# Reading an antibody interface with ThiS, edit by edit

The target is ThiS, a small bacterial sulfur carrier protein involved in making thiamine.

Target sequence: MKLTINGEDREVAGGTVLALLAELGLNPAATVVEHNHEIVERAAYQETALAEGDVLELVRIVGGG

Starting antibody Fv, with heavy and light variable domains: VH: QVQLVQSGAEVKKPGSSVKVSCKASGGSISDDPISWVRQAPGQGLEWMGWIFLIVEYTNYAQKFQGRVIITADESSNTAYMELNSLKSEDTAVYYCAKLSISNDSIDDFGDFEYNEIWGQGTMVTVSS VL: DIVLTQTPLSLPVSLGDQASISCRSSQSLLYSLGNTYLHWYLQKPGQSPKLLIYKASNRSSGVPDRFSGSGSGTDFTLKISRVEAEDLGVYFCSQGDLYGTTTFGAGTKLELK

Backbone model:
């Protein structure tokens, strides 16, 4: 599955947002996810399916969110 | 230094339930998955499921779906595993484990370190 | 479901021997970015399992360099270059990414002849 992540095309296994964070080695507690221009809440990470060509912005956060 | 301390050994009768606790110190139980793994005497490791409180999701192995309930209480920093309808084959040592990663760079995906801390185990004996 | 098959189930050795343990996966464990979520554990008698190797070939902190992991796709090997008494116990391979499901191999008992 091909996604645009932080402005770069990447080939990934896909699945859910949570599965993507696992693949990339990112902790949900320290990450903010924007999926197709909308912020995804952490409680929705496992429910949010990724599709071919989706656009993600992943931002590291410091402290509480 | 994260540590996981589990509740003491239990002896149960068939058909009853057991609830094993796993208390974290030196770190939060909510920011990483807390897994439960069991080991029957002389046997291998069997993954039961995990809870990841901050993403509000619990994942169960299919074998235990419907019999196991994994929960966590953030205020006491404690995770729990409850196994219902106990049978003699449920006699095992039950472990909790906390899995964490370290990768501070958004630009270097997939290059991360794996850290895993296990509790001491809780013997559950199911006998009539 | 992904099945991990370990061989041998028992491996008798003398101290100082090289030991080699195999783990075969029913499906490829190669993901994007070249990561392979195949891990190795040692469980000494009366103790909790301890992570030795993560992502096929990376030694966990404090693990001696006589332990090495290799393989990709479906076939994986743990090697011990010179077995010491503290290495005796049961070795498990496991598969799983960080937030998915986990399965374990049946274990390989490393024991003295």

The site spans the target's helical residues L18 to L24, the loop from G25 to A29, another helical stretch around R42, and strand residues including I5, R10, L58 and R60. Numbering is sequential along each chain. Antibody residues are marked heavy or light, and unmarked residues belong to the target.

Nothing here is measured in a lab: both the structures and the verdicts on each edit come from computation. Each design modifies the running best, initially the starting antibody, and is compared with it.

## Design 1: heavy V55T

Heavy V55, in CDR-H2, rests against L18 and P28. What does threonine do here?

Prediction: The edit is predicted to weaken binding and is dropped. Heavy T55 keeps P28 but loses L18. Threonine resembles valine in shape, but its hydroxyl probably suits this nonpolar patch less than a methyl does.

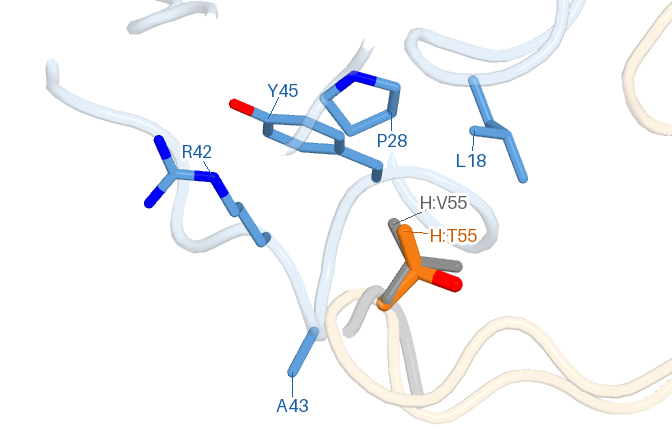
Heavy V55T near L18, P28 and R42, with the old side chain gray, the new one orange and target residues blue. Here and below, any dashes link polar atoms that lie close in one sampled model; the discussion ignores those that don't recur across predictions.

## Design 2: heavy V55I

How does isoleucine compare with valine against L18 and P28?

Prediction: Predicted binding is about the same, so valine stays. Heavy I55 keeps both partners and reaches R42, while light Y37 shifts its hydrogen bond from the backbone of E23 to that of A22. The patch seems to accept one more nonpolar carbon without rewarding it.

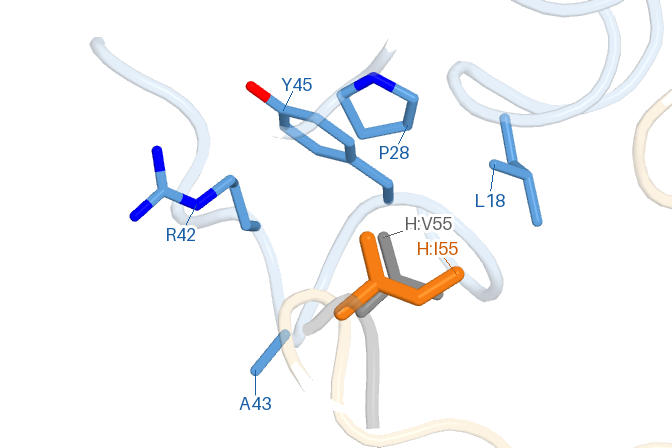
Heavy V55I near L18, P28 and R42.

## Design 3: light S32G

Light S32, in CDR-L1, touches V12 and hydrogen-bonds to E23. What follows from removing its side chain?

Prediction: Binding is expected to change little, and serine is retained. Light G32 loses V12 but bonds to E23 through its backbone, which may make up for the missing hydroxyl.

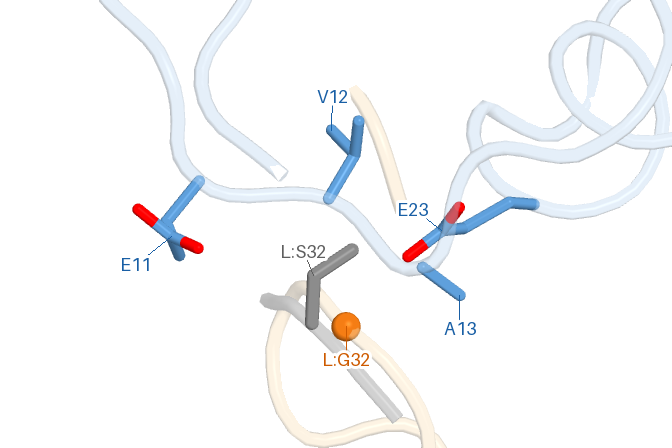
Light S32G near V12 and E23.

## Design 4: heavy N103Q

Heavy N103, in CDR-H3, only grazes L24 and G25. Does a longer amide matter?

Prediction: The design is predicted to bind about as well and is not kept. Heavy Q103 also brushes L26 and R60, but these contacts are probably too faint to count.

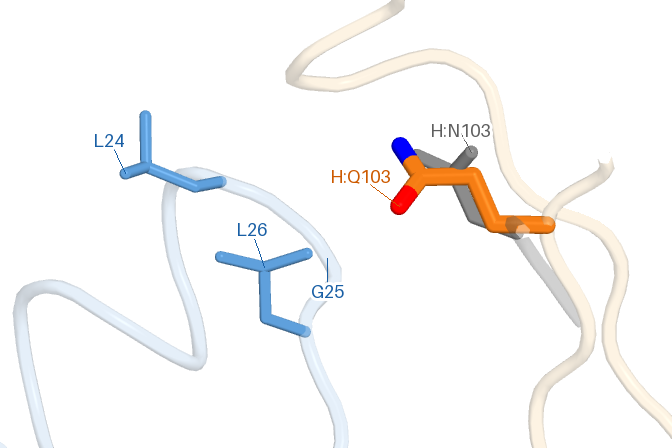
Heavy N103Q near L24, G25 and L26.

## Design 5: heavy V55F

What happens when a phenyl ring replaces the valine beside L18 and P28?

Prediction: This design is predicted to bind far worse and is discarded. No reliable arrangement of the complex emerges, so its contacts cannot be read. Since isoleucine is tolerated, the ring's bulk is a plausible cause.

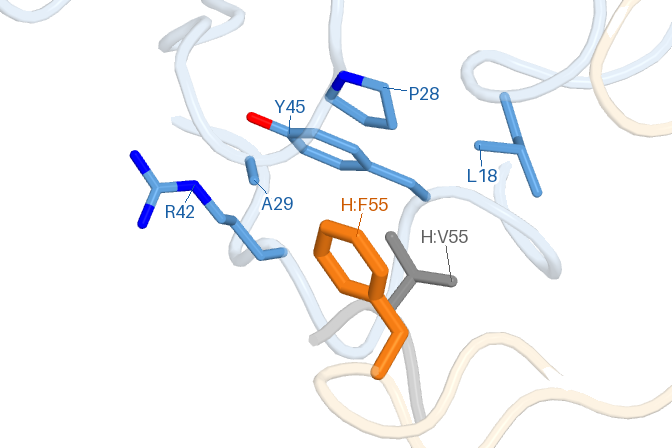
Heavy V55F near L18, P28 and R42.

## Design 6: heavy Y57T

Heavy Y57, in CDR-H2, lies against Q46. How does a much smaller hydroxyl-bearing residue fare?

Prediction: The edit is predicted to strengthen binding, and this design becomes the running best. Heavy T57 still touches Q46, while heavy D104 loses its backbone hydrogen bond to R60. The ring appears unnecessary, though the contacts do not explain the gain.

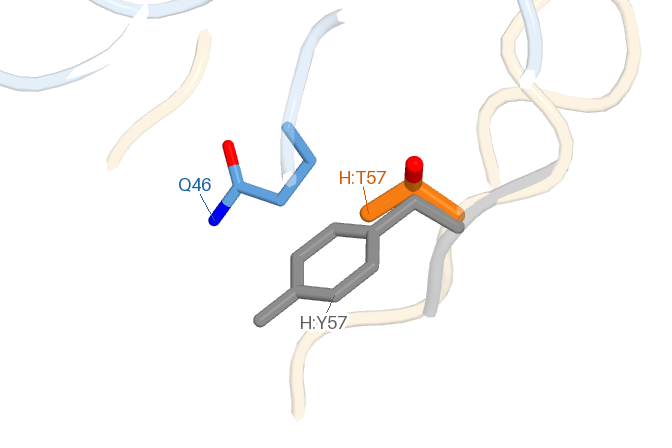
Heavy Y57T beside Q46.

## Design 7: heavy T57H/F109Y and light S32Y

Heavy T57 touches Q46, heavy F109 in CDR-H3 nestles among I5, R10, L24 and L26, and light S32 bonds to E23. What do these aromatic replacements do?

Prediction: Together they are predicted to weaken binding greatly, and none is kept. Heavy H57 retains Q46, and light Y32 trades the E23 bond for contact with E11, V12 and A13. Heavy Y109 loses I5 and L26, and the backbone hydrogen bond between heavy G110 and L24 disappears. A hydroxyl may fit that largely nonpolar pocket poorly, but no edit is tested alone.

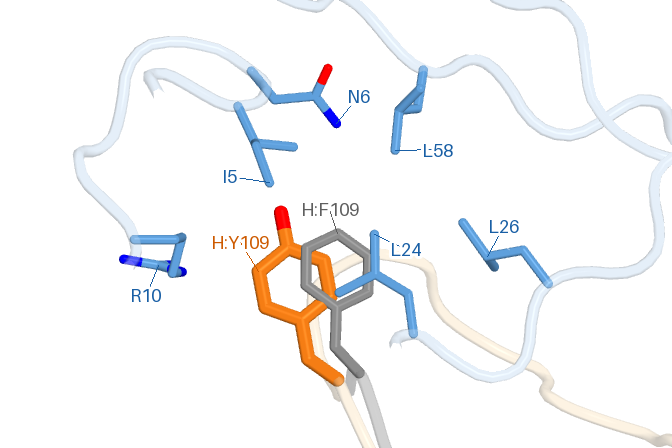
Heavy F109Y near I5, R10, L24 and L26.

## Design 8: heavy E56I/N103R/D104E

In the running best, heavy E56 in CDR-H2 touches A43, heavy N103 bonds to R60 through its backbone, and heavy D104 forms a salt bridge with R60. How does this reshuffling of charges turn out?

Prediction: The design is predicted to bind worse and is set aside. Heavy I56 keeps A43, heavy R103 lies against L26, and heavy E104 has a backbone bond to R60 in place of the salt bridge. Light L98 gains G25, but light L33 leaves E23 and heavy G110 loses its bond to L24. These losses may matter, though the responsible edit is unclear.

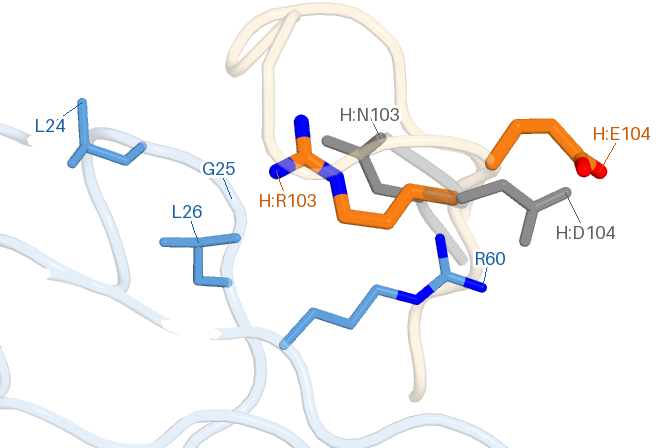
Heavy N103R/D104E near L24, G25, L26 and R60.

## Design 9: heavy V55Y

Heavy V55 now contacts L18, P28 and R42. What does tyrosine, a ring with a polar tip, do in its place?

Prediction: Much weaker binding is predicted, so valine remains. The antibody docks differently, with heavy Y55 against V32, I39 and V59. As with phenylalanine, the original spot probably lacks room for a ring.

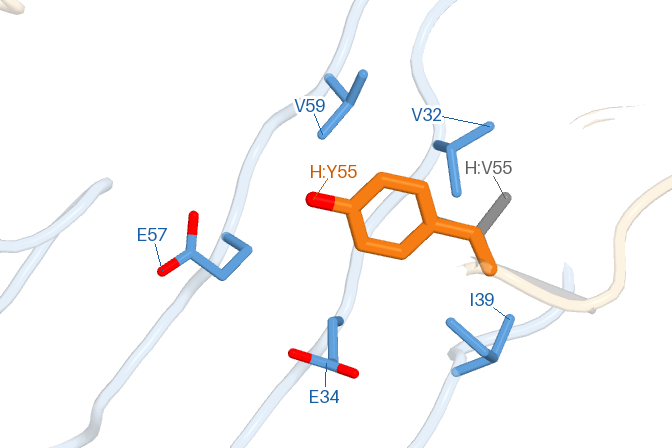
Heavy V55Y near V32, I39 and V59, with the earlier binder superimposed on this design's pose.

## Design 10: heavy D31N/F109L and light Y99Q

Heavy D31, in CDR-H1, touches A29 and bonds to N27 through its backbone. Heavy F109 occupies the pocket by I5 and L24. Light Y99, in CDR-L3, covers L18, A22 and P28 and bonds to the L26 backbone. What is the effect of changing all three?

Prediction: The combination is predicted to bind far worse and is dropped. The model finds no trustworthy placement for the antibody. Losing two rings from nonpolar surfaces is a plausible cause, but the edits cannot be separated.

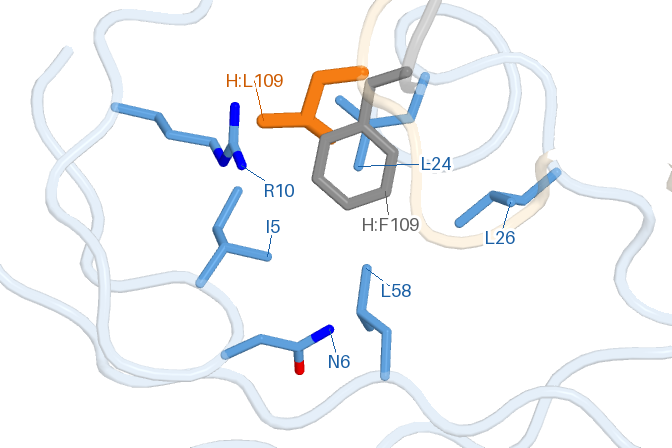
Heavy F109L, laid onto the earlier design's pose, near I5, R10, L24 and L26.

## Design 11: heavy D31Y/D104G and light Y37F

Heavy D31 meets N27 and A29, heavy D104 pairs with R60, and light Y37 in CDR-L1 now only skims A22 and E23. What comes of removing two charges and the light chain hydroxyl?

Prediction: This design is predicted to bind better and takes over as the running best. Heavy Y31 preserves the aspartate's contacts, light F37 settles against E23, and heavy G104 merely brushes G25 and L26. Heavy F109 gains L58, light D97 gains A22, and light Y99 gains L21. Heavy I101 loses L26 and N27, and heavy N103 loses its R60 bond. Improved nonpolar packing may outweigh the lost salt bridge, but credit belongs to the set.

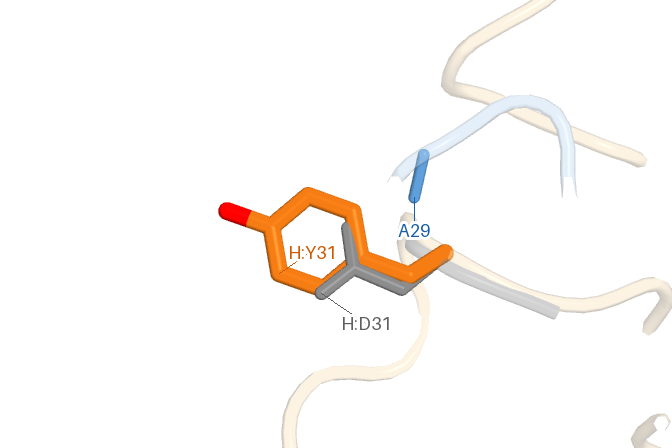
Heavy D31Y beside A29.

## Design 12: heavy I101E

Heavy I101, in CDR-H3, rests on G25. How does a carboxylate do here?

Prediction: Binding is predicted to weaken, and isoleucine stays. Heavy E101 keeps G25, adds N27 and even forms a salt bridge with R60. The cost of drawing a charge partly out of water may exceed what that pairing returns.

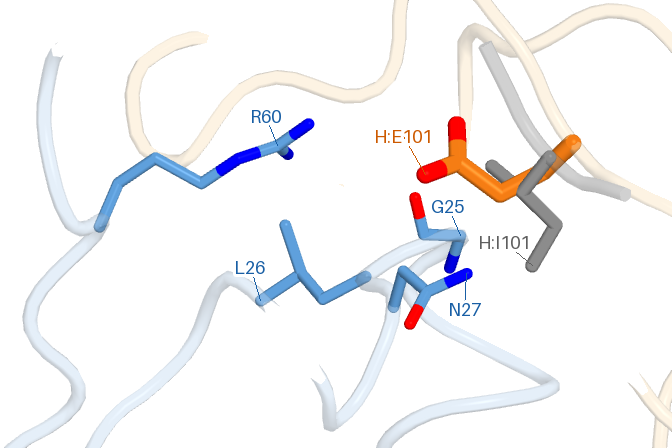
Heavy I101E near G25, N27 and R60.

## Design 13: heavy E116D

Heavy E116, in CDR-H3, has no lasting contact with the target. Does shortening it make a difference?

Prediction: The edit is predicted to strengthen binding and joins the running best. Heavy D116 makes no consistent contact either, so direct interactions offer no explanation. An effect on the loop's shape is possible.

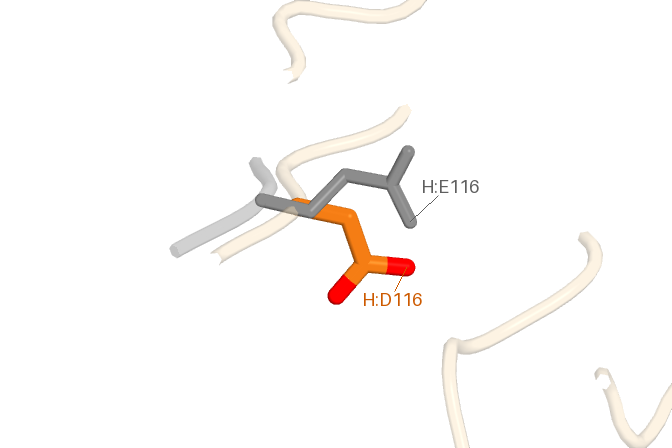
Heavy E116D, with no target residue close enough to be drawn.

## Design 14: heavy F112T

Heavy F112, in CDR-H3, lies across L24 and G25. What does a small polar replacement do?

Prediction: A large loss of binding is predicted, and the edit is rejected. Heavy T112 reaches only G25, and light F37 leaves E23. Heavy I106 gains L58 and V59, and light N35 bonds to the E23 backbone, but these apparently cannot replace the ring's cover over L24.

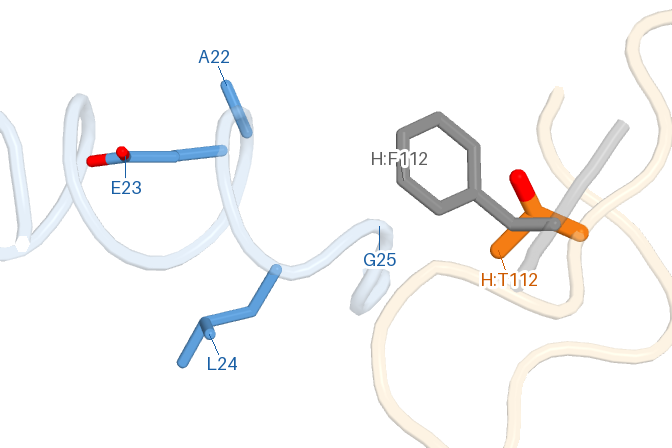
Heavy F112T near E23, L24 and G25.

## Design 15: heavy I106Y

Heavy I106, in CDR-H3, touches L26. How does the larger tyrosine compare?

Prediction: No clear change in binding is predicted, so isoleucine is kept. Heavy Y106 spreads over L26, T31, L58, V59 and R60, and hydrogen-bonds to T31 and the A30 backbone. There seems to be room here, but why the added contacts bring no gain is unclear.

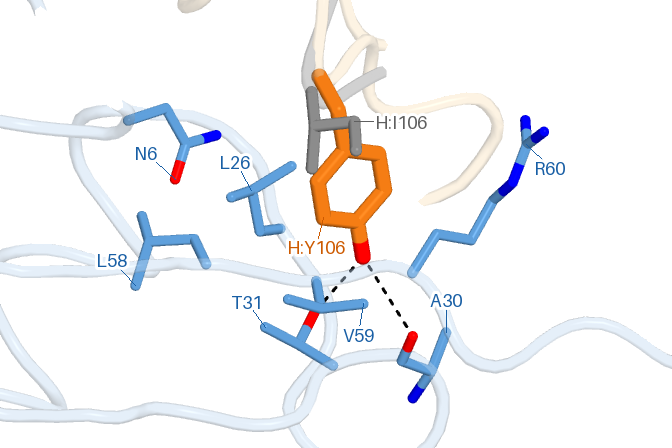
Heavy I106Y near L26, A30, T31, L58, V59 and R60.

## Design 16: heavy I54V

Heavy I54, in CDR-H2, contacts A29 and R42. What does trimming one carbon do?

Prediction: The design is predicted to bind much as before, and the running best stands. Heavy V54 keeps A29 and loses R42, suggesting that the latter contact contributes little.

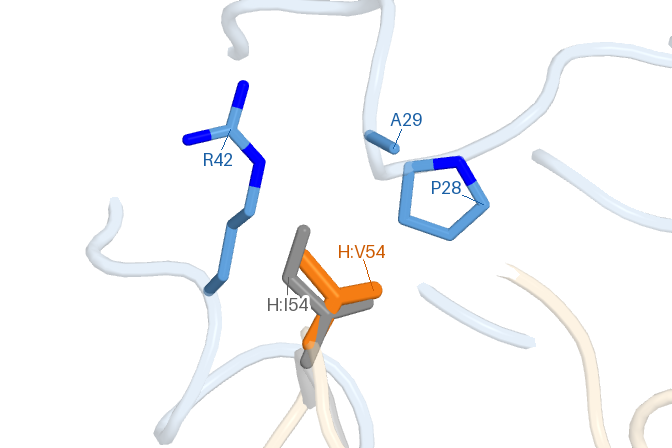
Heavy I54V near P28, A29 and R42.

## Design 17: heavy F112W and light S32N/Y99M

Heavy F112 covers L24 and G25, light S32 now sits by E11 and V12, and light Y99 spans L18, L21, A22 and P28. How do these replacements fare together?

Prediction: They are predicted to weaken binding sharply and are dropped. Heavy W112 keeps G25 and bonds to the L24 backbone instead of covering that residue. Light N32 keeps the serine's partners, while light M99 loses L21 and P28. Light N35 gains a bond to the E23 backbone, but the bonds from heavy Y31 to N27 and heavy G110 to L24 vanish, and light Y31 leaves A13. Poorer nonpolar coverage may contribute, though no single edit can be blamed.

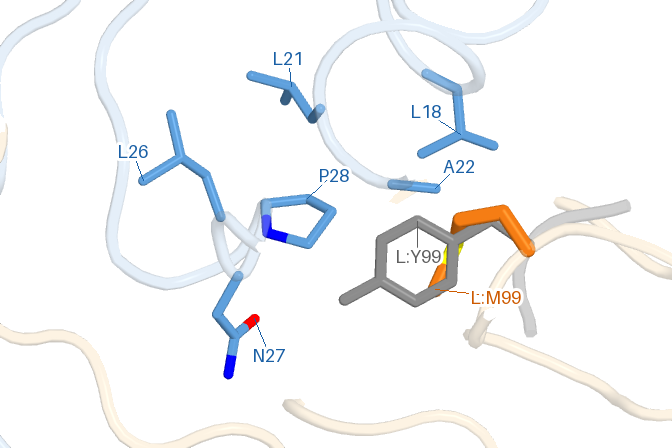
Light Y99M near L18, L21, A22 and P28.

## Design 18: heavy I106S/F109Y and light Y99W

Heavy I106 touches L26, heavy F109 meets I5, R10, L24, L26 and L58, and light Y99 spans L18, L21, A22 and P28. What follows from two added hydroxyls and a larger ring?

Prediction: Far weaker binding is predicted, and the edits are not kept. Heavy S106 exchanges L26 for a backbone bond to R60, and light W99 adds N27. Heavy I101 and N103 gain bonds to N27, and heavy N103 touches L26. However, heavy Y109 loses I5 and L58, heavy G110 loses its L24 bond, and light Y31 leaves A13. The echo of design 7 casts suspicion on heavy F109Y without isolating it.

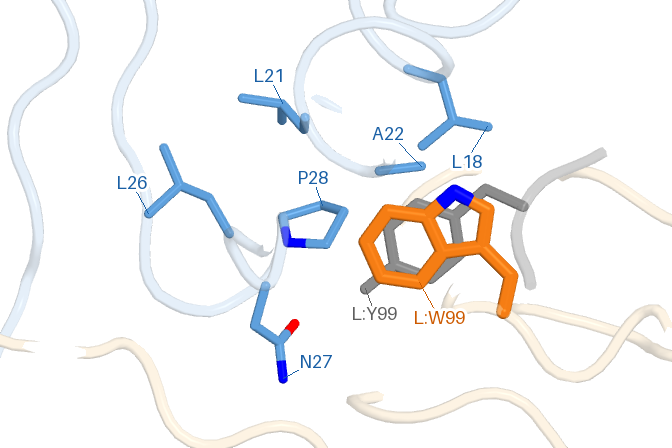
Light Y99W near L18, L21, A22, N27 and P28.

## The resulting antibody

Design 13 is the best overall, carrying heavy D31Y/Y57T/D104G/E116D and light Y37F. It is predicted to bind far better than the starting antibody, with a confidently modelled interface.

Final sequence: VH: QVQLVQSGAEVKKPGSSVKVSCKASGGSISYDPISWVRQAPGQGLEWMGWIFLIVETTNYAQKFQGRVIITADESSNTAYMELNSLKSEDTAVYYCAKLSISNGSIDDFGDFEYNDIWGQGTMVTVSS VL: DIVLTQTPLSLPVSLGDQASISCRSSQSLLYSLGNTFLHWYLQKPGQSPKLLIYKASNRSSGVPDRFSGSGSGTDFTLKISRVEAEDLGVYFCSQGDLYGTTTFGAGTKLELK

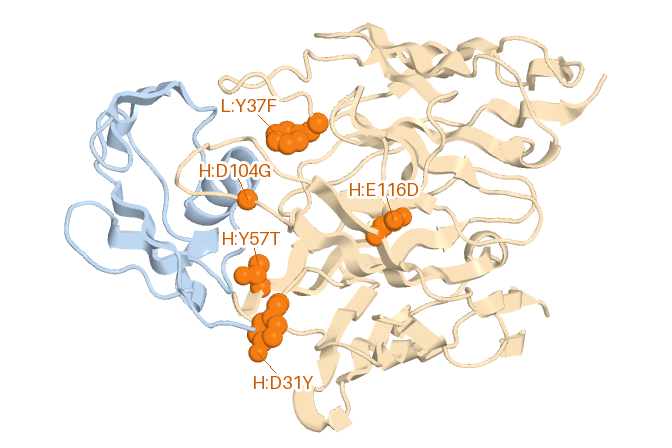
The whole final complex, with the target pale blue, the binder pale orange and side chains that differ from the start as orange spheres.

## What ThiS wants from a binder

The predictions favor nonpolar coverage of the helix and loop from L18 to P28. Heavy 55 suits valine or isoleucine against L18 and P28, and heavy 112 suits phenylalanine over L24 and G25. Heavy F109, in the pocket lined by I5, L24, L26 and L58, and light Y99, across L18, L21, A22 and P28, also look worth preserving, although they are changed only in combinations.

Hydrogen bonds frame this core: the heavy Y31 backbone and heavy D32 meet N27, and the heavy G110 backbone meets that of L24. Every design reported to lose the latter bond is predicted to bind worse.

At the edges, the predictions favor threonine over tyrosine at heavy 57, aspartate over glutamate at heavy 116, and heavy Y31/G104 with light F37 as a set. Valine at heavy 54, glutamine at heavy 103, tyrosine at heavy 106 and glycine at light 32 are tolerated.

They argue against aromatic rings or threonine at heavy 55, threonine at heavy 112, glutamate at heavy 101 and, less certainly, tyrosine at heavy 109. A salt bridge to R60 appears dispensable, and extra contacts alone do not ensure stronger predicted binding.